User: The target is a bacterial two-component transcriptional regulator of the winged helix family, and the binder is a nanobody, each numbered sequentially along its chain.

Target: MVDAGDLVIDLGAATVTRAGERVHLTPREWGVLQMLVAHRGRLVTQRQLLQTVWGPAYTEETQYLRVYMGQLRRKLETDPAHPRHLITEAGRGYRFEVPAAGERPSEDR

Starting design: QVQLVETGGGLVQPGGSLRLSCTASGFIVRFPNMTWYRQAPGKQRELVAVINALDDRTNYTDSVRGRFTISRDNTKNMVYLQMNSLKPEDTAVYYCNVYGLDSWGQGTQVTVSS

This is the structural model for those sequences.
Amino acid sequence: MVDAGDLVIDLGAATVTRAGERVHLTPREWGVLQMLVAHRGRLVTQRQLLQTVWGPAYTEETQYLRVYMGQLRRKLETDPAHPRHLITEAGRGYRFEVPAAGERPSEDR
Amino acid sequence: QVQLVETGGGLVQPGGSLRLSCTASGFIVRFPNMTWYRQAPGKQRELVAVINALDDRTNYTDSVRGRFTISRDNTKNMVYLQMNSLKPEDTAVYYCNVYGLDSWGQGTQVTVSS
């Protein structure tokens, strides 16, 4: 279970809640999200996400990731334009963050 | 933490069968491509079987095709490897993993000897 304040992700139960409300994720959204959560705080490369979620033939289809990250942010972030949890590492991949107690939200784009 | 625990290995005679199980915690087996690998003494770890996340299509290395079957039970969050018609050359430690992930459990020993 990952408890990030208003965002709670339970991988054992395959559930996500935001501000106490259950959020529906598609299978592909779950695939992307859980890879980031499993490596929380660390970069997961575009190639790694494509290969683990879509398969070994998917190495350059980064537009798929962009679409799914946008969908995840709209569902899970308070402000999708200024994500606190689903962070882009430009040109490299993505990272899931759980801010420490008292830590301010990320202000990067 | 992601943990993958392999069980079901053992000693078996040639021609015998075993079913390996992989229990995942901190991780949902339904969504990624899941794999079995094996490593024989003195050899490199090799991919044995893959089950694809999207359509459950399976693929196998040539030496096990027709004898081994990978499957998963999404209700139990488990992955299986059914191994039939076992041969001495199948002797190895078997590992379950996510395709592309470099984090390994202890594995389960399969020994096929007369």
């Amino acid at each position: 279970m990952v408890d990030a304040g208003d965002l709670v992700i339970d991988l054992g139960a395959a559930t996500v809640t935001r501000a106490g409300e259950r959020v529906h994720l598609t299978p592909r959204e779950w695939g992307v999200l859980q890879m980031l959560v499993a490596h929380r705080g660390r970069l997961v490369t575009q190639r790694q996400l494509l290969q683990t979620v879509w398969g070994p033939a998917y190495t350059e289809e980064t537009q798929y990731l962009r679409v799914y990250m946008g969908q995840l942010r709209r569902k899970l972030e308070t402000d999708p334009a200024h994500p606190r949890h689903l962070i882009t590492e430009a040109g490299r991949g993505y990272r899931f963050e759980v801010p420490a107690a008292g830590e301010r939200p990320s202000e990067d784009r | 933490q992601v943990q993958l625990v392999e069980t079901g290995g053992g000693l078996v005679q040639p021609g015998g069968s075993l079913r390996l199980s992989c229990t995942a915690s901190g991780f949902i087996v339904r969504f990624p491509n899941m794999t079995w690998y094996r490593q024989a003494p003195g050899k490199q770890r090799e991919l044995v079987a893959v089950i694809n996340a999207l359509d459950d299509r399976t693929n196998y290395t040539d030496s096990v095709r027709g004898r081994f079957t990978i499957s998963r039970d999404n209700t139990k969050n488990m992955v299986y490897l059914q191994m039939n018609s076992l041969k001495p050359e199948d002797t190895a430690v078997y590992y379950c993993n996510v395709y592309g992930l470099d984090s390994w459990g202890q594995g389960t020993q399969v020994t096929v000897s007369s």

How does the binder sit?

Model: Mostly through CDR1. Binder I28 lies against target L11, A14 and W30, with its backbone hydrogen-bonded to Q34. Binder F31 meets target P27, W30, G31 and Q34, while binder N33 pairs backbones with target T52. From the other loops, L54 rests on target R28, V98 on target T52 and Y99 on target P56. Every structure and binding effect here is computed, not measured.

User: Each trial mutates the best design so far, the parent. Do L to F at position 54 and Y to V at position 99 improve affinity?

Model: No, predicted affinity is far poorer, and the pose becomes uncertain. A bulkier ring may fit badly at target R28, or valine may fall short of target P56; the two effects can't be separated.

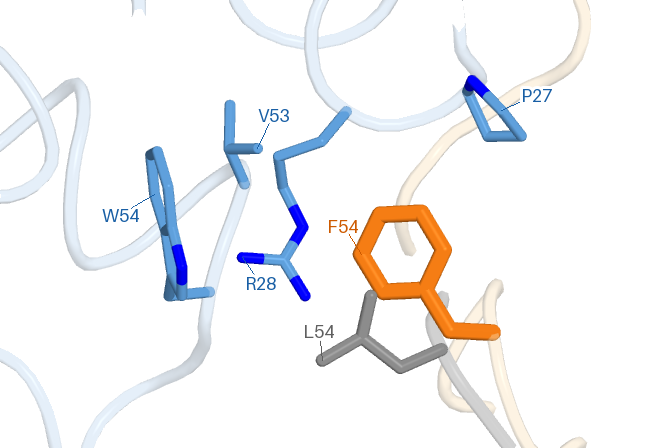
L to F at position 54, overlaid on the parent's pose near target P27 and R28, with the old side chain gray, the new orange and target residues blue. Dashes in these pictures mark polar contacts in a single prediction; the text follows the consensus of the predictions, so the two can differ.

User: True or false: with R to F at position 30, the binder no longer matches its parent.

Model: True, it is predicted to bind far less well, with no reliable placement. This CDR1 arginine only grazes target P27, so its contacts don't explain the drop.

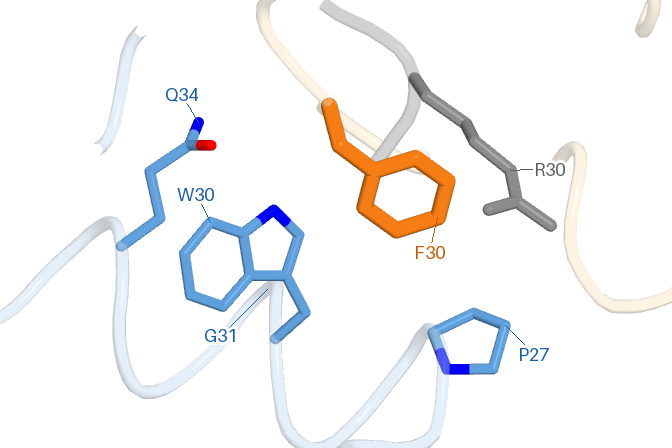
R to F at position 30, with target P27, W30 and Q34.

User: With F to W at position 27 and R to L at position 30, does it hold on more tightly?

Model: Seemingly not; the modelled grip loosens greatly and no pose is convincing. Binder F27 only brushes target L11 and Q34. Tryptophan may crowd that spot, but losing the arginine could be enough alone.

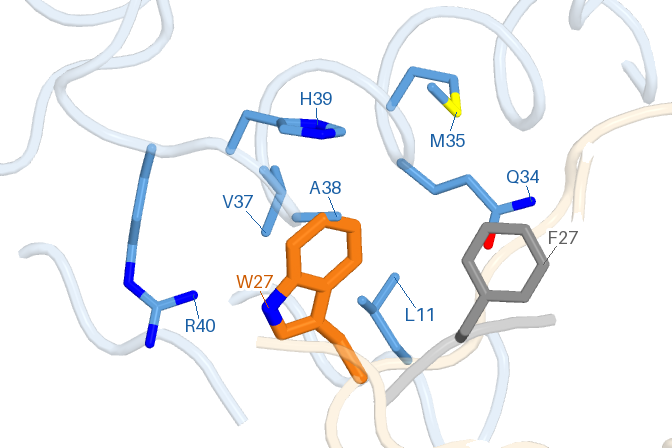
F to W at position 27, overlaid on the parent's pose near target L11, Q34 and M35.

User: Could I to T at position 28 and Y to W at position 99 cost some grip?

Model: Yes, the predicted grip is much looser, without a dependable pose. Threonine is smaller and more polar, probably a poor match for the greasy patch of target L11, A14 and W30, though the larger ring near target P56 may also contribute.

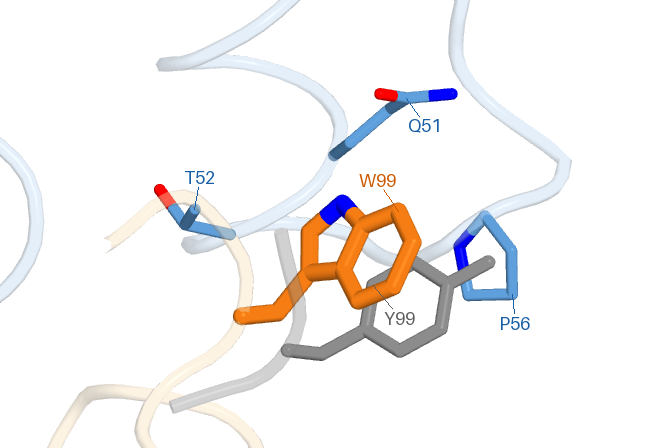
Y to W at position 99, overlaid on the parent's pose near target Q51, T52 and P56.

User: Would it bind better or worse after F to H at position 31?

Model: Worse, by prediction, and its placement is doubtful. Histidine keeps a ring but adds polarity, which may suit target P27 and W30 less well.

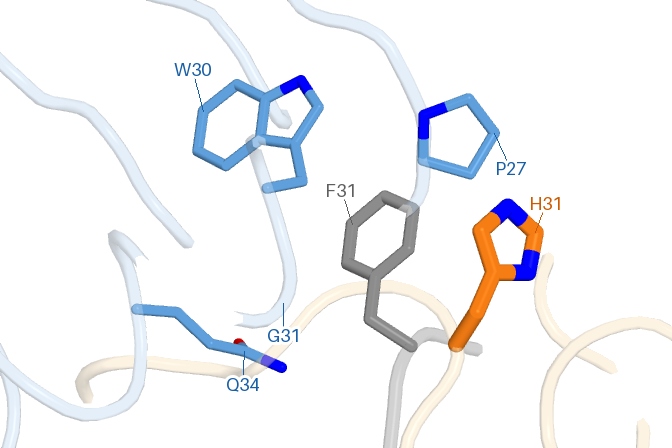
F to H at position 31, overlaid on the parent's pose near target P27, W30, G31 and Q34.

User: Is binding diminished by F to N at position 27 and V to G at position 98?

Model: Yes, predicted binding is greatly diminished, with no trustworthy pose. Glycine removes the CDR3 side chain resting on target T52, and asparagine replaces a hydrophobic ring near target L11. Either could matter.

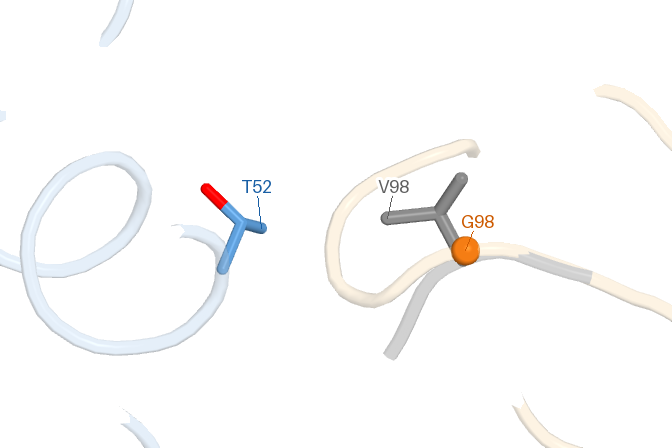
V to G at position 98, overlaid on the parent's pose near target T52.

User: Does R to V at position 30 give better affinity?

Model: No, computed affinity is far poorer and the pose is unresolved. Three hydrophobic replacements have now fared badly, two on their own. Perhaps arginine's charge or polarity matters beyond its faint touch on target P27.

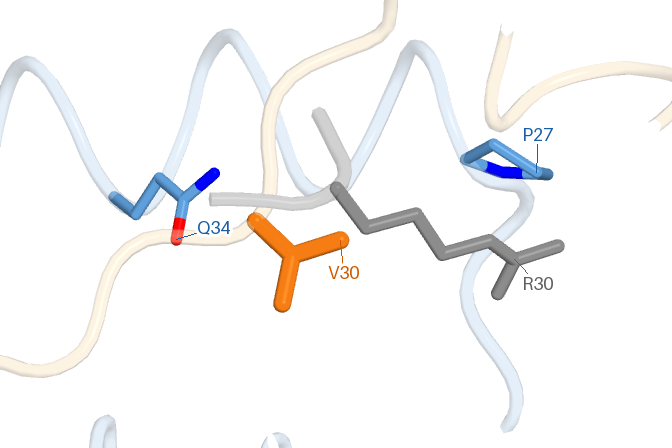
R to V at position 30, with target P27 and Q34.

User: True or false: with F to L at position 27 and P to V at position 32, it no longer binds as well.

Model: False; it is predicted to bind better and becomes the parent. Both old residues only skimmed the target. Now binder L27 presses on target Q34, and binder V32 on target M35 and T52. Binder N33 adds a hydrogen bond to the target's T52 backbone, and binder L101 settles against target H39. Branched aliphatic side chains may fit these helices more snugly, but neither mutation can be credited alone.

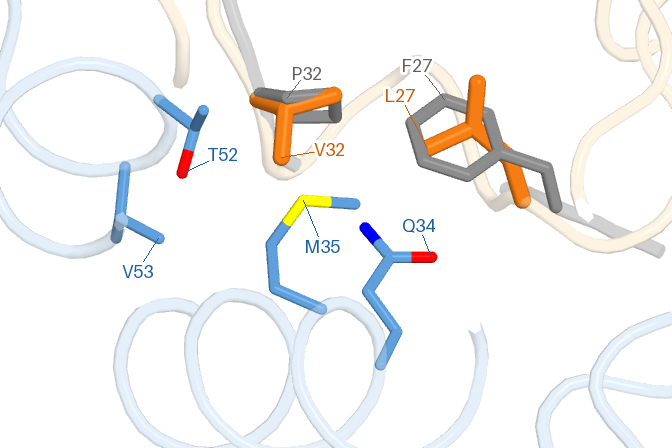
P to V at position 32 and F to L at position 27, with target Q34, M35, T52 and V53.

User: With G to P at position 26, does it hold on more tightly?

Model: Seemingly yes, far more tightly in the prediction, so this is carried forward. Glycine hardly reached target L11, whereas proline nestles against both L11 and A38. Binder Q1 gains a backbone hydrogen bond with target A38, and binder L27 reaches target M35. Binder N33 loses its bond to the target's Q51 backbone, and binder L101 eases off target H39. Proline probably supplies hydrophobic surface while stiffening CDR1.

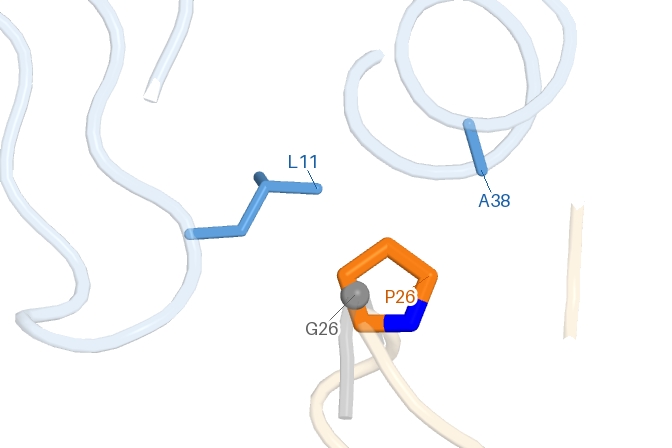
G to P at position 26, with target L11 and A38.

User: Could N to Y at position 33 cost some grip?

Model: No, the predicted grip tightens, making this the parent. Asparagine's hydrogen bonds to the backbone of target T52 and V53 go, but the backbone pairing with T52 stays. Tyrosine lies along target V53, W54, G55 and P56 and hydrogen-bonds to the W54 backbone. Its broad ring seems well suited to covering this helix end and loop.

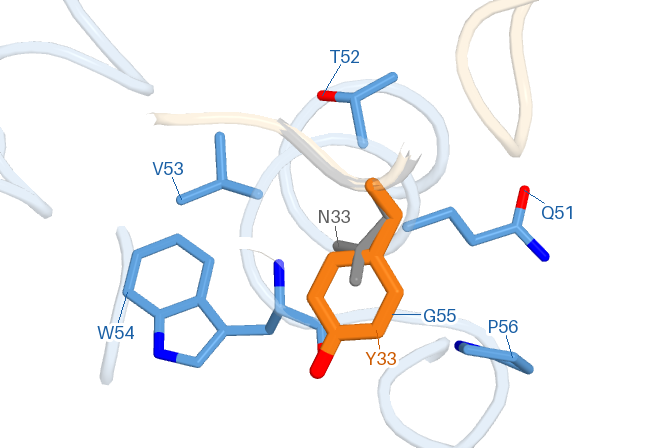
N to Y at position 33, with target Q51 through P56.

User: Would it bind better or worse after Y to S at position 33?

Model: Far worse, the prediction says. The backbone pairing with target T52 survives, but the packing along V53 to P56 and the bond to W54 vanish, and binder Y99 leaves target G55. A hydroxyl without the ring's reach seems insufficient.

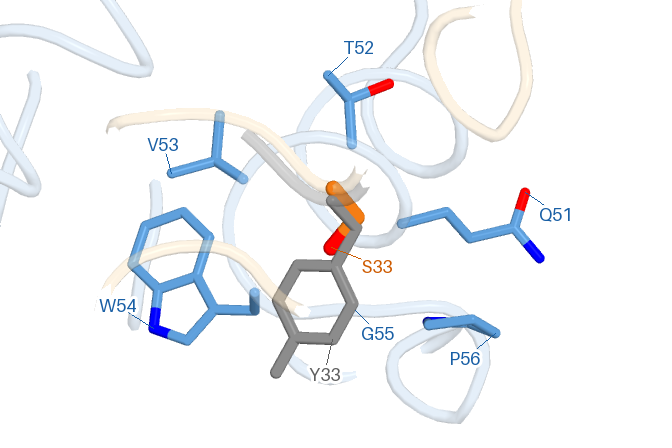
Y to S at position 33, with target Q51 through P56.

User: Is binding diminished by L to V at position 101?

Model: Yes, predicted binding is diminished. This CDR3 leucine lightly touches target M35, H39, Q48 and T52; shorter valine reaches only M35 and T52. Binder Y99 trades its packing on target G55 for a backbone hydrogen bond to T52. Even light contacts may help seat the loop.

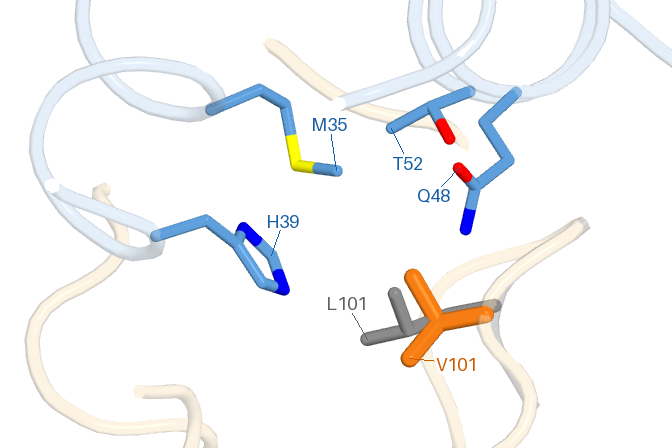
L to V at position 101, with target M35, H39, Q48 and T52.

User: Does G to Q at position 100 give better affinity?

Model: No, predicted affinity is poorer. Glycine just skirts target Q48, Q51 and T52, while glutamine lies against Q51 and hydrogen-bonds to it. Yet binder Y99 makes the same trade of target G55 for T52. The new contacts don't explain the decline; perhaps CDR3 needs glycine's flexibility.

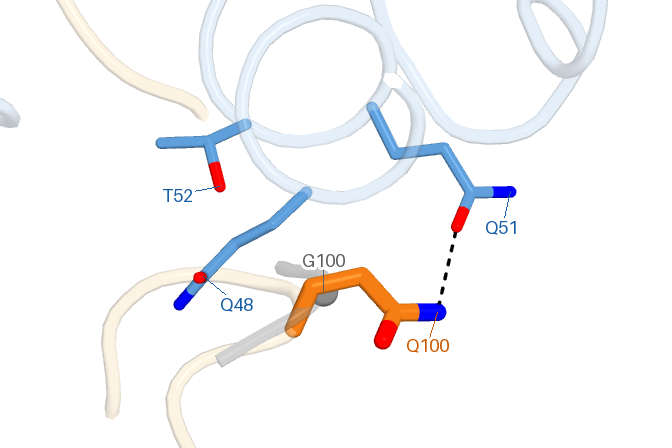
G to Q at position 100, with target Q48, Q51 and T52.

User: True or false: with L to N at position 27 and G to T at position 100, it no longer binds as well.

Model: True, it is predicted to bind far less well, and no clear pose emerges. Polar asparagine may not replace leucine against target Q34 and M35, and branched threonine may strain CDR3. Their shares are unknown.

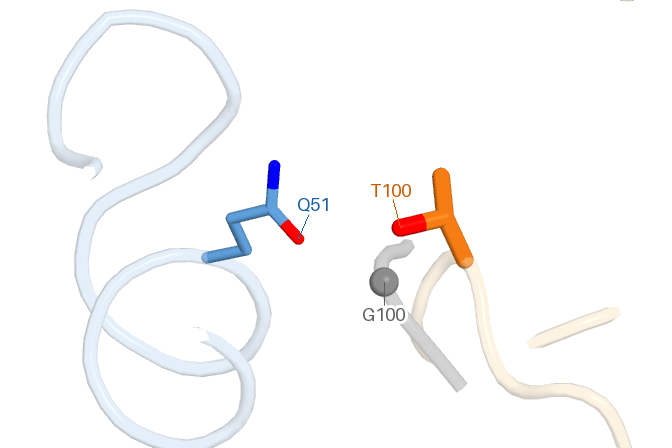
G to T at position 100, overlaid on the parent's pose near target Q51.

User: With F to M at position 31, does it hold on more tightly?

Model: Seemingly not; the modelled grip loosens. Both residues lie against target P27 and W30, so the contacts don't show why. Since histidine also fell short, the site may prefer a ring that is both flat and nonpolar.

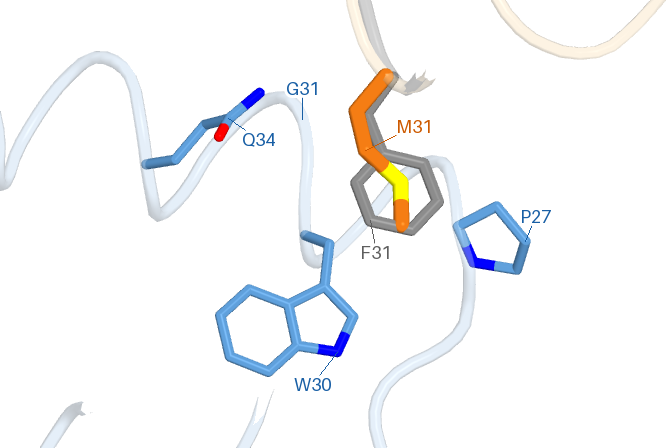
F to M at position 31, with target P27, W30, G31 and Q34.

User: Could Y to G at position 33 cost some grip?

Model: Yes, the predicted grip loosens sharply. Glycine keeps only the backbone pairing with target T52, and binder Y99 again swaps target G55 for a backbone bond to T52. As with serine, the missing tyrosine contacts are the likely cause.

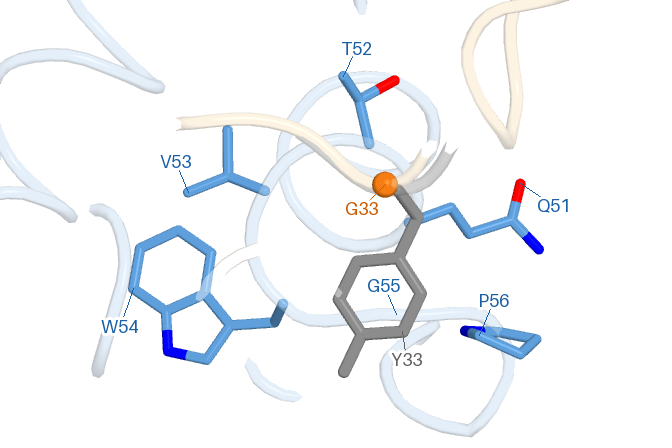
Y to G at position 33, with target Q51 through P56.

User: Which design comes out best?

Model: The one carrying G to P at position 26, F to L at position 27, P to V at position 32 and N to Y at position 33. It is predicted to bind far better than the start, with a confidently modelled interface.

Final design: QVQLVETGGGLVQPGGSLRLSCTASPLIVRFVYMTWYRQAPGKQRELVAVINALDDRTNYTDSVRGRFTISRDNTKNMVYLQMNSLKPEDTAVYYCNVYGLDSWGQGTQVTVSS

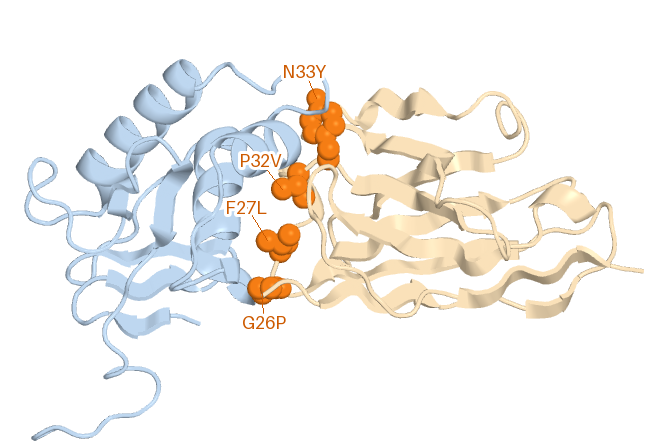
The whole final complex, with the target pale blue, the binder pale orange and side chains that differ from the start as orange spheres.

User: What does this target want from a binder?

Model: The predictions favor a largely hydrophobic CDR1: proline at 26 against target L11 and A38, leucine at 27 against Q34 and M35, and valine at 32 against T52, the last two tested only together. They favor phenylalanine at 31 on target P27 and W30, and tyrosine at 33 along target V53 to P56.

Binder I28, L54, V98 and Y99 also carry contacts, but were changed only in pairs, so their individual needs are less certain. Backbone hydrogen bonds to target Q34, A38 and T52 complete the modelled fit.

The predictions argue against hydrophobic replacements for binder R30, histidine or methionine at 31, tiny residues at 33, adding a side chain at 100 and shortening L101.